A protein surface that mixes charged side chains with exposed hydrophobic ones poses an awkward chemical problem. A binder has to cover the greasy parts closely without burying a charge or a backbone polar group that then has no partner. The site considered here, on an antibiotic biosynthesis monooxygenase from Sulfobacillus, was of this kind, with arginines and glutamates scattered among leucines and valines across helices and strands.

The target, which may be one domain of the enzyme, had this sequence: MVVLTAHYVTRPEDTDAILTDLATMTELVRMHEPGCAEYRVLRRVDQPHELLLYEAYQDQAALEAHSATAYFQEIVLGRIVPRLISRERTLWTVAGDPV

The starting antibody Fv, with heavy (HC) and light (LC) chains each numbered sequentially, was: VH: EVQLVESGGGVVQPGRSLRLSCAASGFTISSSDMHWVRQAPGRGLEWVAVIYDDNFNKHYVDSVKGRFTISRDNSKNTLYLQMNSLRAEDTAVYFCASGDQGAGEALAYWGQGTLVTVSS VL: DIQMTQSPSSLSASVGDRVTITCRASQSISYNLNWYQQKPGKAPNLLIFAADRLFSGVPSRFSGSGSGTEFTLTISSLQPEDFAAYYCLQLSYNLSTFGQGTRLEIK

Backbone model:
Amino acid sequence: MVVLTAHYVTRPEDTDAILTDLATMTELVRMHEPGCAEYRVLRRVDQPHELLLYEAYQDQAALEAHSATAYFQEIVLGRIVPRLISRERTLWTVAGDPV
Amino acid sequence: EVQLVESGGGVVQPGRSLRLSCAASGFTISSSDMHWVRQAPGRGLEWVAVIYDDNFNKHYVDSVKGRFTISRDNSKNTLYLQMNSLRAEDTAVYFCASGDQGAGEALAYWGQGTLVTVSS
Amino acid sequence: DIQMTQSPSSLSASVGDRVTITCRASQSISYNLNWYQQKPGKAPNLLIFAADRLFSGVPSRFSGSGSGTEFTLTISSLQPEDFAAYYCLQLSYNLSTFGQGTRLEIK
Repeated sequence: MVVLTAHYVTRPEDTDAILTDLATMTELVRMHEPGCAEYRVLRRVDQPHELLLYEAYQDQAALEAHSATAYFQEIVLGRIVPRLISRERTLWTVAGDPV
Repeated sequence: EVQLVESGGGVVQPGRSLRLSCAASGFTISSSDMHWVRQAPGRGLEWVAVIYDDNFNKHYVDSVKGRFTISRDNSKNTLYLQMNSLRAEDTAVYFCASGDQGAGEALAYWGQGTLVTVSS
Repeated sequence: DIQMTQSPSSLSASVGDRVTITCRASQSISYNLNWYQQKPGKAPNLLIFAADRLFSGVPSRFSGSGSGTEFTLTISSLQPEDFAAYYCLQLSYNLSTFGQGTRLEIK
């Protein structure tokens, strides 16, 4: 299990559009990516322009397949990432899993 | 303070191999997408390869697939390009470049380049 | 593969002129378009990212506009140090592509 967290800081005027794009991404991942166990978009309670994506993939190949999709290119790389104030990604393994 | 320094360029015959290095300072390459970009003499810029911050997702321009391998050693903070089966059209200045998360992963930091000449 | 086409290929202008360089993508890349300046014998420098966002430390006479398939770099008042080559770049996960470049010469 490979877990990715992505912390997005958005401009207030962009947050709703980015959330709409992330909702589209969530549906596309659910429909097309059996290797993605979880794809969750969280909104920070006290700073609603900050988002956290929690993404769980069966293995590294599933993460690569996600990033290679045409909709990742168009939505994430084409619309979301260029408009972020910042994007910080961190890779995790499940604690207690074999290294 | 961010600095990228390429090395390992030189003159080689077609069919030979060469390994380029890019030493980074002022940031940790393990947290960045790292790229190679080349420029043939008198020509434009050509993107060559990327290694993503997960250290295994790698992509290449078609003309170098199967011949070039991008890699990095996080303990030495160094990016590499292994170039096998070199051809005359691989003659170029090779730059390493780093994505900047605050700039939409645009290539904000570049080395000075190292010249690779492939000729008989 | 996404092809990037720049125009013009070369351009001569005087100090103080307004200069416009265009870049077209063969398919929509939304806002994912970056502009670079390269002086002879030097590495490229990032000017504009996300089509219209000025990179830190870049003079405000540089600006970018456009989205989708057509993008424009503008220099509002050309300075002697702006003599350089200019490139657009789109970054994709699998394959990234530069435009062929525009050489800007100062009269």

Every structure and binding effect described here was computed, and none was measured. Each mutant was compared with the parent, meaning the best design up to that point. The model could not place the starting Fv on the target with confidence.

HC F56Y, in CDR-H2, left predicted binding about where it was. The substitution added a hydroxyl to an aromatic ring, but neither version had a dependable pose in which to judge its contacts. The starting design remained the parent.

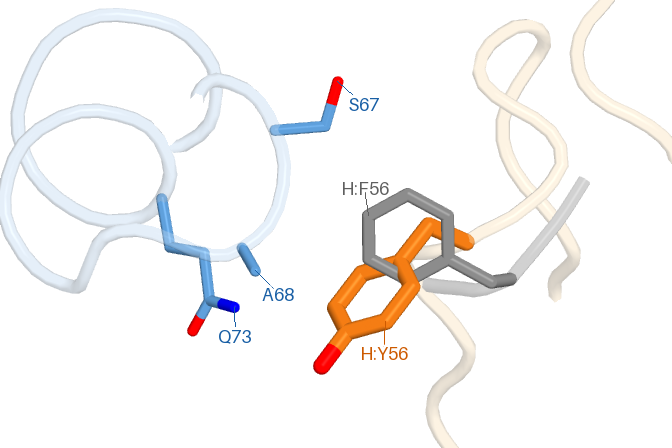
HC F56Y near target Ser67, Ala68 and Gln73, with the old side chain gray, the new one orange and target residues blue. Only one of the repeated predictions is pictured each time, with dashes for its possible hydrogen bonds; the text follows the consensus of the predictions, so the two can differ.

LC Y31Q, in CDR-L1, underperformed in silico and was dropped. Glutamine gave up a broad, flat ring for a flexible amide. Lost packing surface was a possible cause, although both poses were too uncertain to show it.

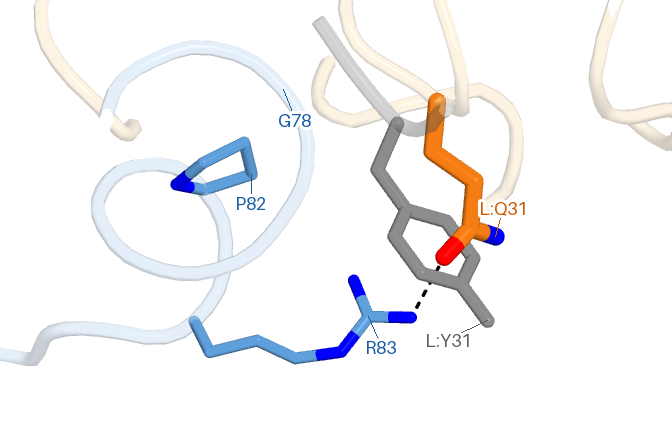
LC Y31Q with target Gly78, Pro82 and Arg83.

HC G104F, in CDR-H3, was disfavored by the calculation. It put a rigid ring where there had been no side chain, and with the Fv still lacking a settled position, no contact could account for the decline.

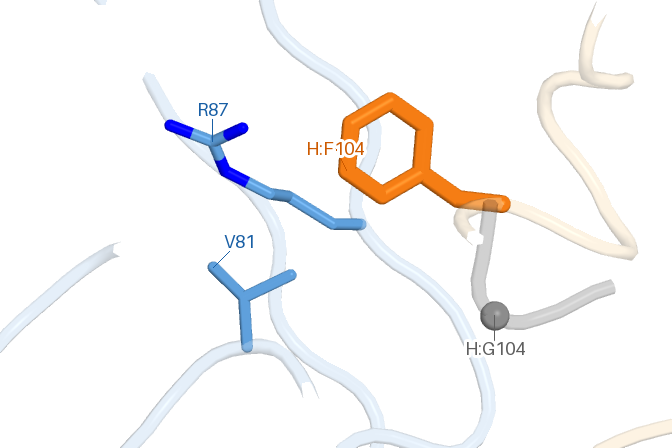
HC G104F with target Val81 and Arg87.

HC G104M, at the same position, was about as likely to bind as the parent, by the model, and was not kept. A flexible chain may have been easier to accommodate than phenylalanine's ring, but the pose stayed unresolved.

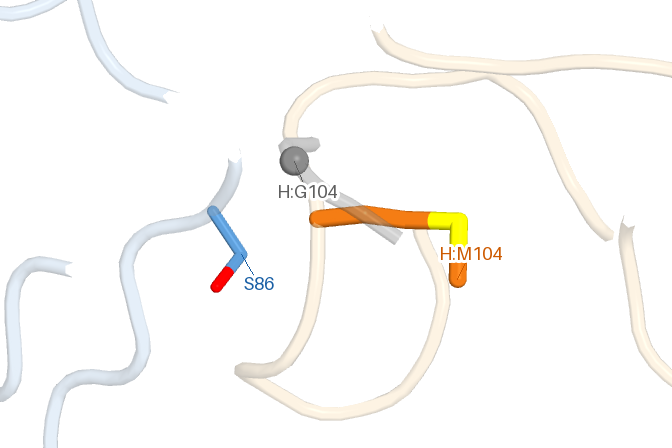
HC G104M with target Ser86.

HC D53N in CDR-H2, paired with LC Y31K, underperformed in silico. One substitution neutralized an acid and the other replaced a ring with a positive charge. No reliable pose emerged, and the cost could not be divided between them.

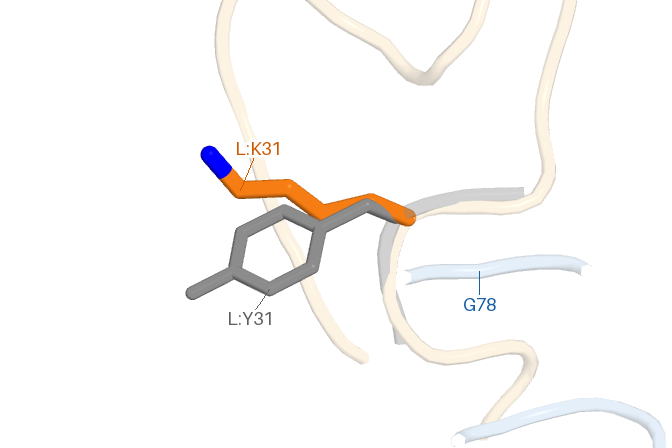
LC Y31K with target Gly78.

LC Y93R, in CDR-L3, made binding less likely, by the model. Arginine is costly to bury without a partner and packs differently from tyrosine, but there were no trustworthy contacts to explain the result. The starting design was still the parent.

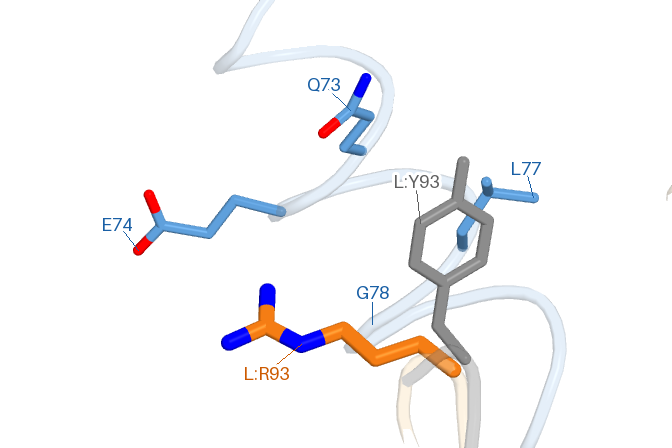
LC Y93R with target Gln73, Glu74, Leu77 and Gly78.

HC D53T alone was predicted to stabilize the complex greatly and became the parent. The Fv now had a credible pose, in which HC Thr53 just grazed target Arg89. So light a contact hardly explained the gain. Threonine's branched, neutral side chain may instead have shaped the loop, or relieved repulsion from the neighboring HC Asp54.

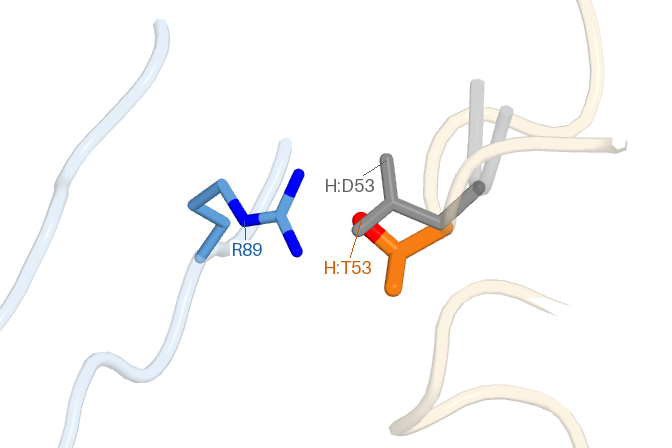
HC D53T with target Arg89.

LC S92A, in CDR-L3, outperformed that parent in silico by a wide margin and was carried forward. The serine had brushed target Gln73 and Leu77, and the alanine also brushed Gly78. Removing a hydroxyl beside a leucine plausibly lowered the cost of excluding water.

The wider interface adjusted too. HC Asp33 gained a salt bridge to target Arg87, HC Thr53 settled against Arg89, and HC Asp54 packed against Leu63. In exchange, HC His59 lost its hydrogen bond to target Glu64, while packing was lost between HC Gln101 and target Arg87 and between LC Asn32 and target Leu77.

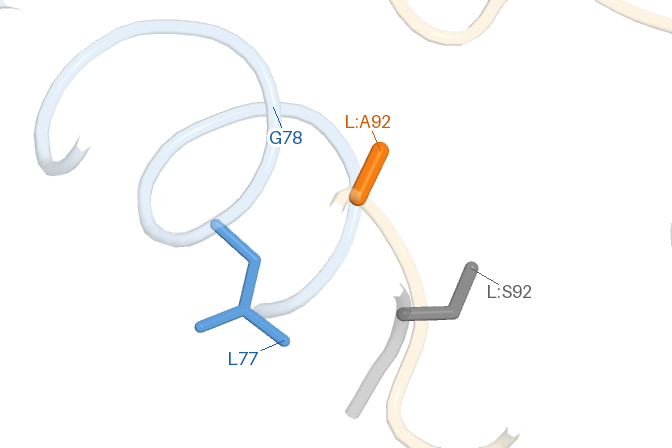
LC S92A with target Leu77 and Gly78.

LC R53W in CDR-L2, together with LC A92F, was strongly disfavored by the calculation. LC Arg53 had sat near the like charge of target Arg11, but any relief from removing it was outweighed, and the pose became unreliable. Phenylalanine may have crowded the helix that LC Ala92 had only skimmed, though the tryptophan could equally have been responsible.

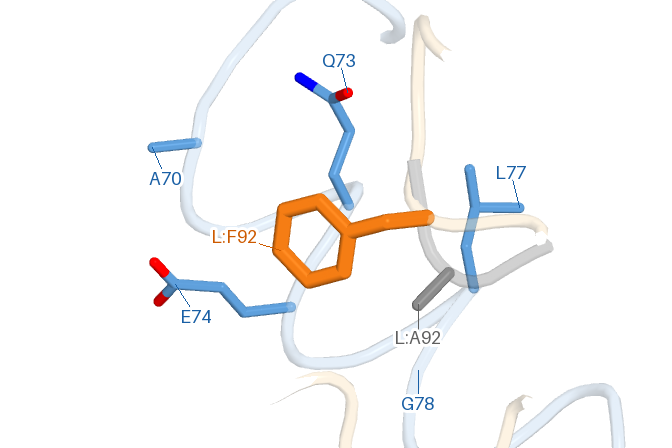
LC A92F overlaid on the parent's pose, with target Gln73, Glu74, Leu77 and Gly78.

HC D54M, in CDR-H2, was predicted to destabilize the complex severely. The aspartate had packed against target Leu63 and Leu91, whereas methionine lay against Leu4 and Leu91. Salt bridges from HC Asp33 and HC Glu105 to target Arg87 disappeared, as did the packing of HC Asn57 on Glu64. A hydrophobic residue among leucines looked a natural match, yet the longer side chain apparently disturbed the fit around it.

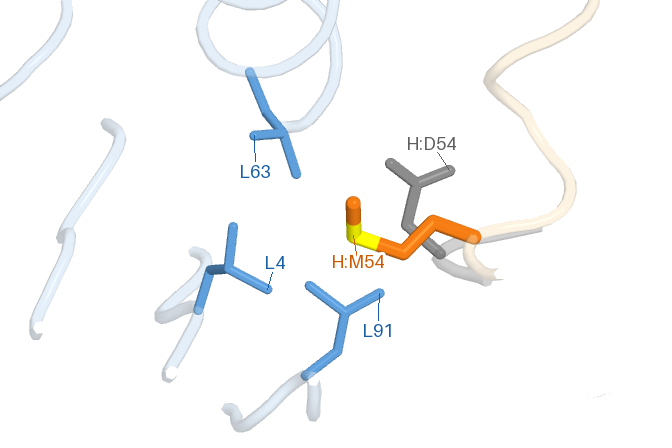
HC D54M with target Leu4, Leu63 and Leu91.

HC G102K and HC G104A, made together in CDR-H3, were favored by the calculation, and this mutant became the parent. HC Gly104 had made only glancing contact with target Val81 and Pro82, while the alanine's methyl packed against Val81. HC Lys102 touched target Ile85 lightly, as the glycine had, and now also Ser86.

Next door, HC Gln101 exchanged its side-chain hydrogen bond to the target Arg87 backbone for one between the two backbones, and its packing moved from Ser86 to Arg87. HC Phe56 picked up target Val2, while HC Asp33 lost its salt bridge to Arg87. Replacing two glycines may have steadied the loop against the target strand, but neither substitution could be credited alone.

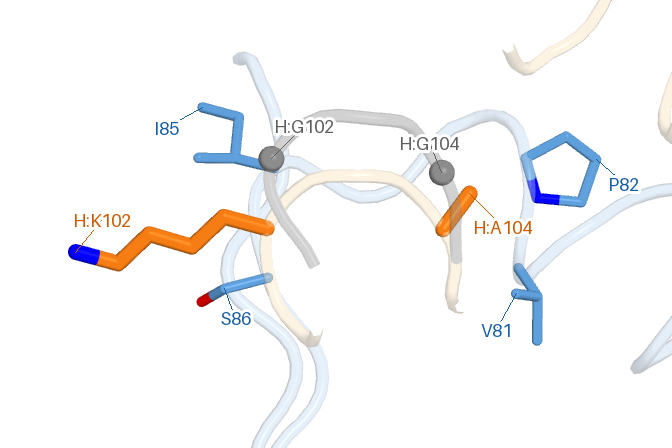
HC G104A and G102K with target Val81, Pro82, Ile85 and Ser86.

LC Y31F was neutral in silico, and the tyrosine was retained. Both residues formed a backbone-to-backbone hydrogen bond with target Gly78 and packed against Pro82. The hydroxyl therefore seemed dispensable. Aromatic rings stack well on proline, which may also explain why glutamine had fared worse here.

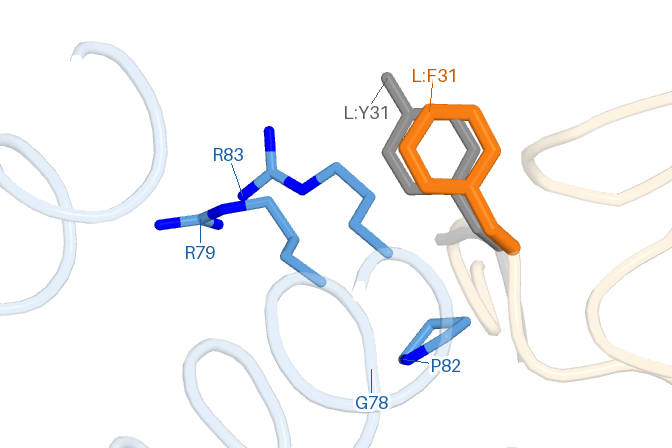
LC Y31F with target Gly78, Arg79, Pro82 and Arg83.

LC N32Y with LC A92M was far less likely to bind, by the model. In the parent, LC Asn32 hydrogen-bonded to the backbone of target Leu77 and packed against Pro82, with LC Ala92 skimming the same helical stretch. The mutant had no dependable pose. Both replacements were larger, so crowding was plausible, as was the loss of the amide's hydrogen bond.

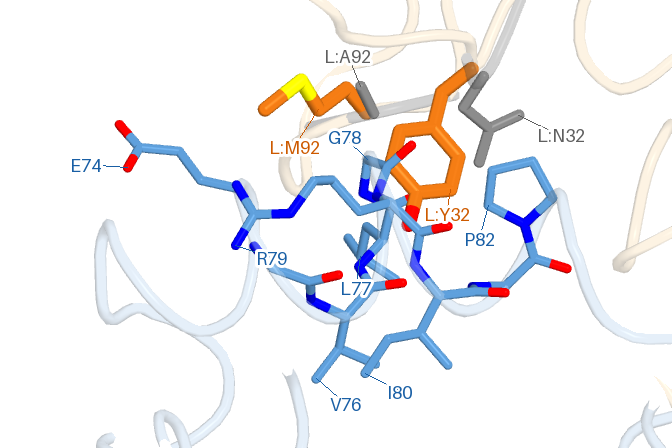
LC N32Y and A92M overlaid on the parent's pose, with target Leu77, Gly78 and Pro82 among the residues drawn.

The CDR-H2 pair HC Y52F and HC D54V underperformed badly in silico. HC Tyr52 had only just reached target Leu77, and HC Asp54 had rested on Leu63 and Leu91, but the mutant could not be placed with confidence. The valine echoed the earlier hydrophobic replacement at HC position 54, although the missing tyrosine hydroxyl may also have mattered.

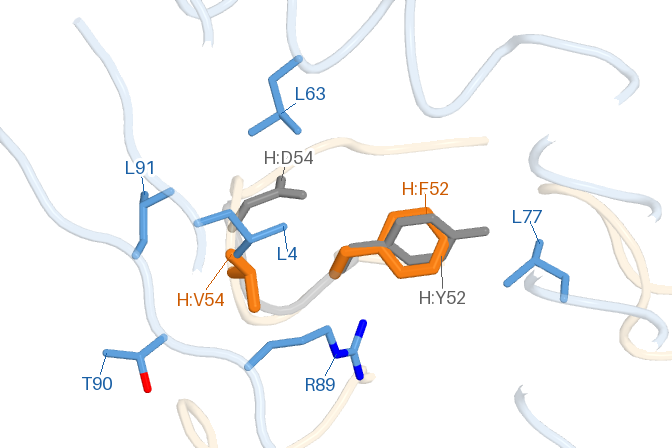
HC D54V and Y52F overlaid on the parent's pose, with target Leu63, Leu77 and Leu91 among the residues drawn.

HC A104G combined with LC R53K was heavily disfavored by the calculation. The reversion removed the methyl that packed on target Val81. LC Arg53, despite its nearness to target Arg11, had been hydrogen-bonding to the backbones of Pro82 and Leu84. Lysine kept the charge but lacked the broad guanidinium group suited to spanning two carbonyls. Either loss could have left the pose as uncertain as it became.

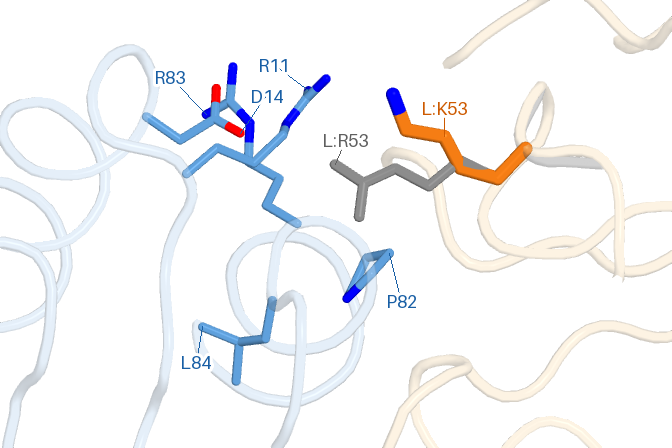
LC R53K overlaid on the parent's pose, with target Arg11, Pro82 and Leu84 among the residues drawn.

HC E105N in CDR-H3 with LC S30G in CDR-L1 was predicted to destabilize the complex greatly. HC Glu105 had formed a salt bridge with target Arg89, whereas the asparagine packed against Val81 and hydrogen-bonded to its backbone. LC Ser30 had rested on target Gly78 and Arg79, and the glycine held no lasting contact. The Fv adopted a different pose, perhaps because both chains lost a foothold at once.

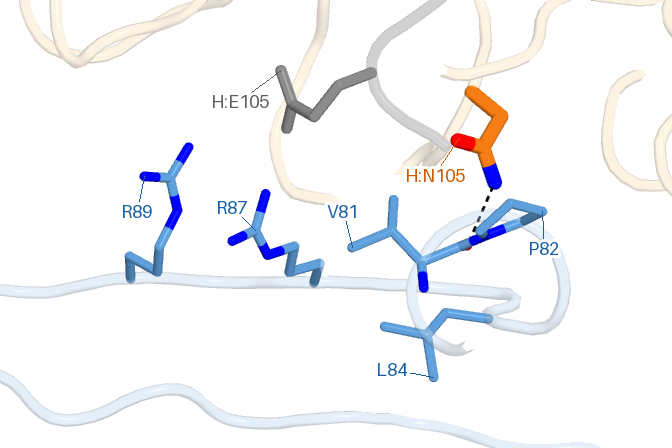
HC E105N with target Val81, Pro82, Leu84, Arg87 and Arg89.

HC D54E made binding less likely, by the model, though the drop was smaller than with methionine. Glutamate kept the charge and the contact with target Leu63 but lost Leu91. HC Thr53 also came off target Arg89, and HC Phe56 off Val2 and Leu91. A single extra methylene thus seemed enough to unseat its neighbors, suggesting that length mattered here even with the charge preserved.

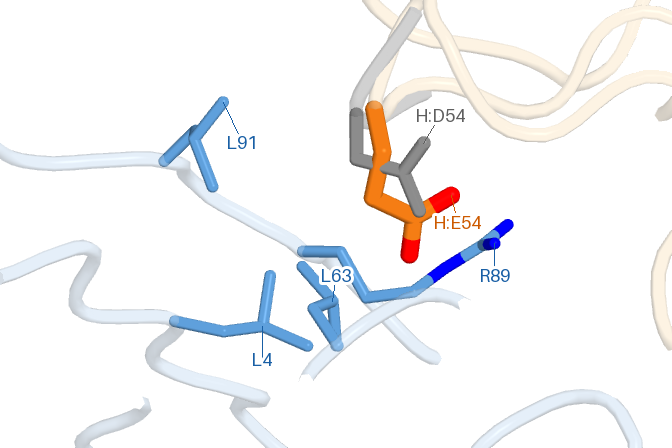
HC D54E with target Leu4, Leu63, Arg89 and Leu91.

LC I29D, in CDR-L1, fell far short of the parent in silico. The isoleucine had merely grazed target Gly78, and the aspartate made no persistent contact. This position usually points inward to support the loop, so a charge there may have distorted it. The pose shifted: HC Thr53 traded packing on target Arg89 for a hydrogen bond, HC Asp54 moved from Leu63 to Ser67, and HC Phe56 left Val2. A new hydrogen bond from HC Asn57 to target Gln73 did not compensate.

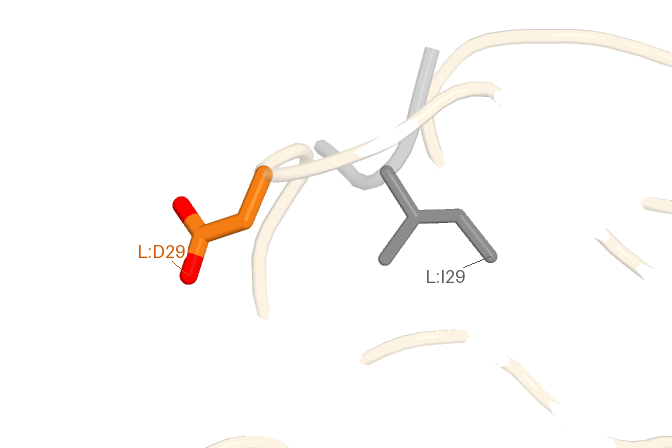
LC I29D, with no target residue close enough to be drawn.

The best design overall carried HC D53T, HC G102K, HC G104A and LC S92A. It far outperformed the starting Fv in silico and had a confidently modelled interface.

Its sequence was: VH: EVQLVESGGGVVQPGRSLRLSCAASGFTISSSDMHWVRQAPGRGLEWVAVIYTDNFNKHYVDSVKGRFTISRDNSKNTLYLQMNSLRAEDTAVYFCASGDQKAAEALAYWGQGTLVTVSS VL: DIQMTQSPSSLSASVGDRVTITCRASQSISYNLNWYQQKPGKAPNLLIFAADRLFSGVPSRFSGSGSGTEFTLTISSLQPEDFAAYYCLQLAYNLSTFGQGTRLEIK

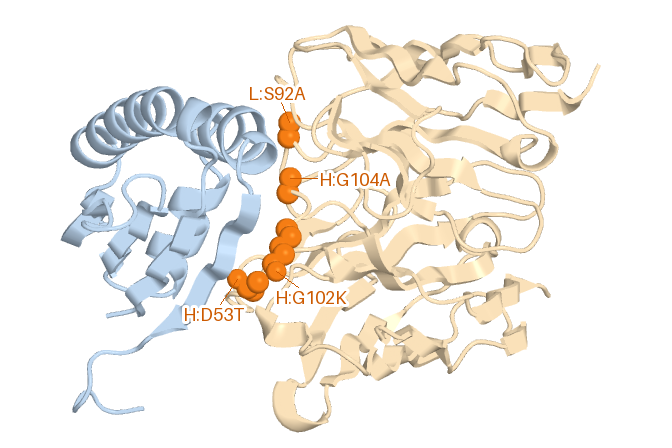
The whole final complex, with the target pale blue, the binder pale orange and side chains that differ from the start as orange spheres.

On the heavy chain, the predictions favored acids at HC Asp33 and Glu105 pairing with target Arg89, and a small, neutral HC Thr53 packed against that same arginine. The short HC Asp54 suited target Leu63 and Leu91, while the ring of HC Phe56 covered these along with Val2, Gln60 and Glu64. HC Asn57 supplied an amide for target Ser67. In CDR-H3, the favored loop bonded the HC Gln101 backbone to that of target Arg87 and, with HC Lys102 in place, set the methyl of HC Ala104 on Val81.

On the light chain, they favored an aromatic ring at LC position 31 against target Pro82, flanked by LC Asn32 and Ala50, with LC Ser30 on Gly78 and Arg79 and a small, nonpolar LC Ala92 beside Leu77. The target's exposed backbone wanted hydrogen-bond donors: LC Asn32 for Leu77, the LC Tyr31 backbone for Gly78, LC Arg53 for Pro82 and Leu84, and LC Asn94 for Ser67. LC Tyr93 and Asn94 together covered target Gln73.

The calculations disfavored a longer side chain at HC position 54, a charge at LC position 29, glutamine at LC position 31 and, in the starting design, phenylalanine at HC position 104 or arginine at LC position 93. Bulk at LC positions 32 and 92 and replacement of LC Arg53 or HC Glu105 also looked risky, although these were tried only in pairs. Overall, the predictions favored compact side chains that let both chains sit close to the target and keep their backbone hydrogen bonds.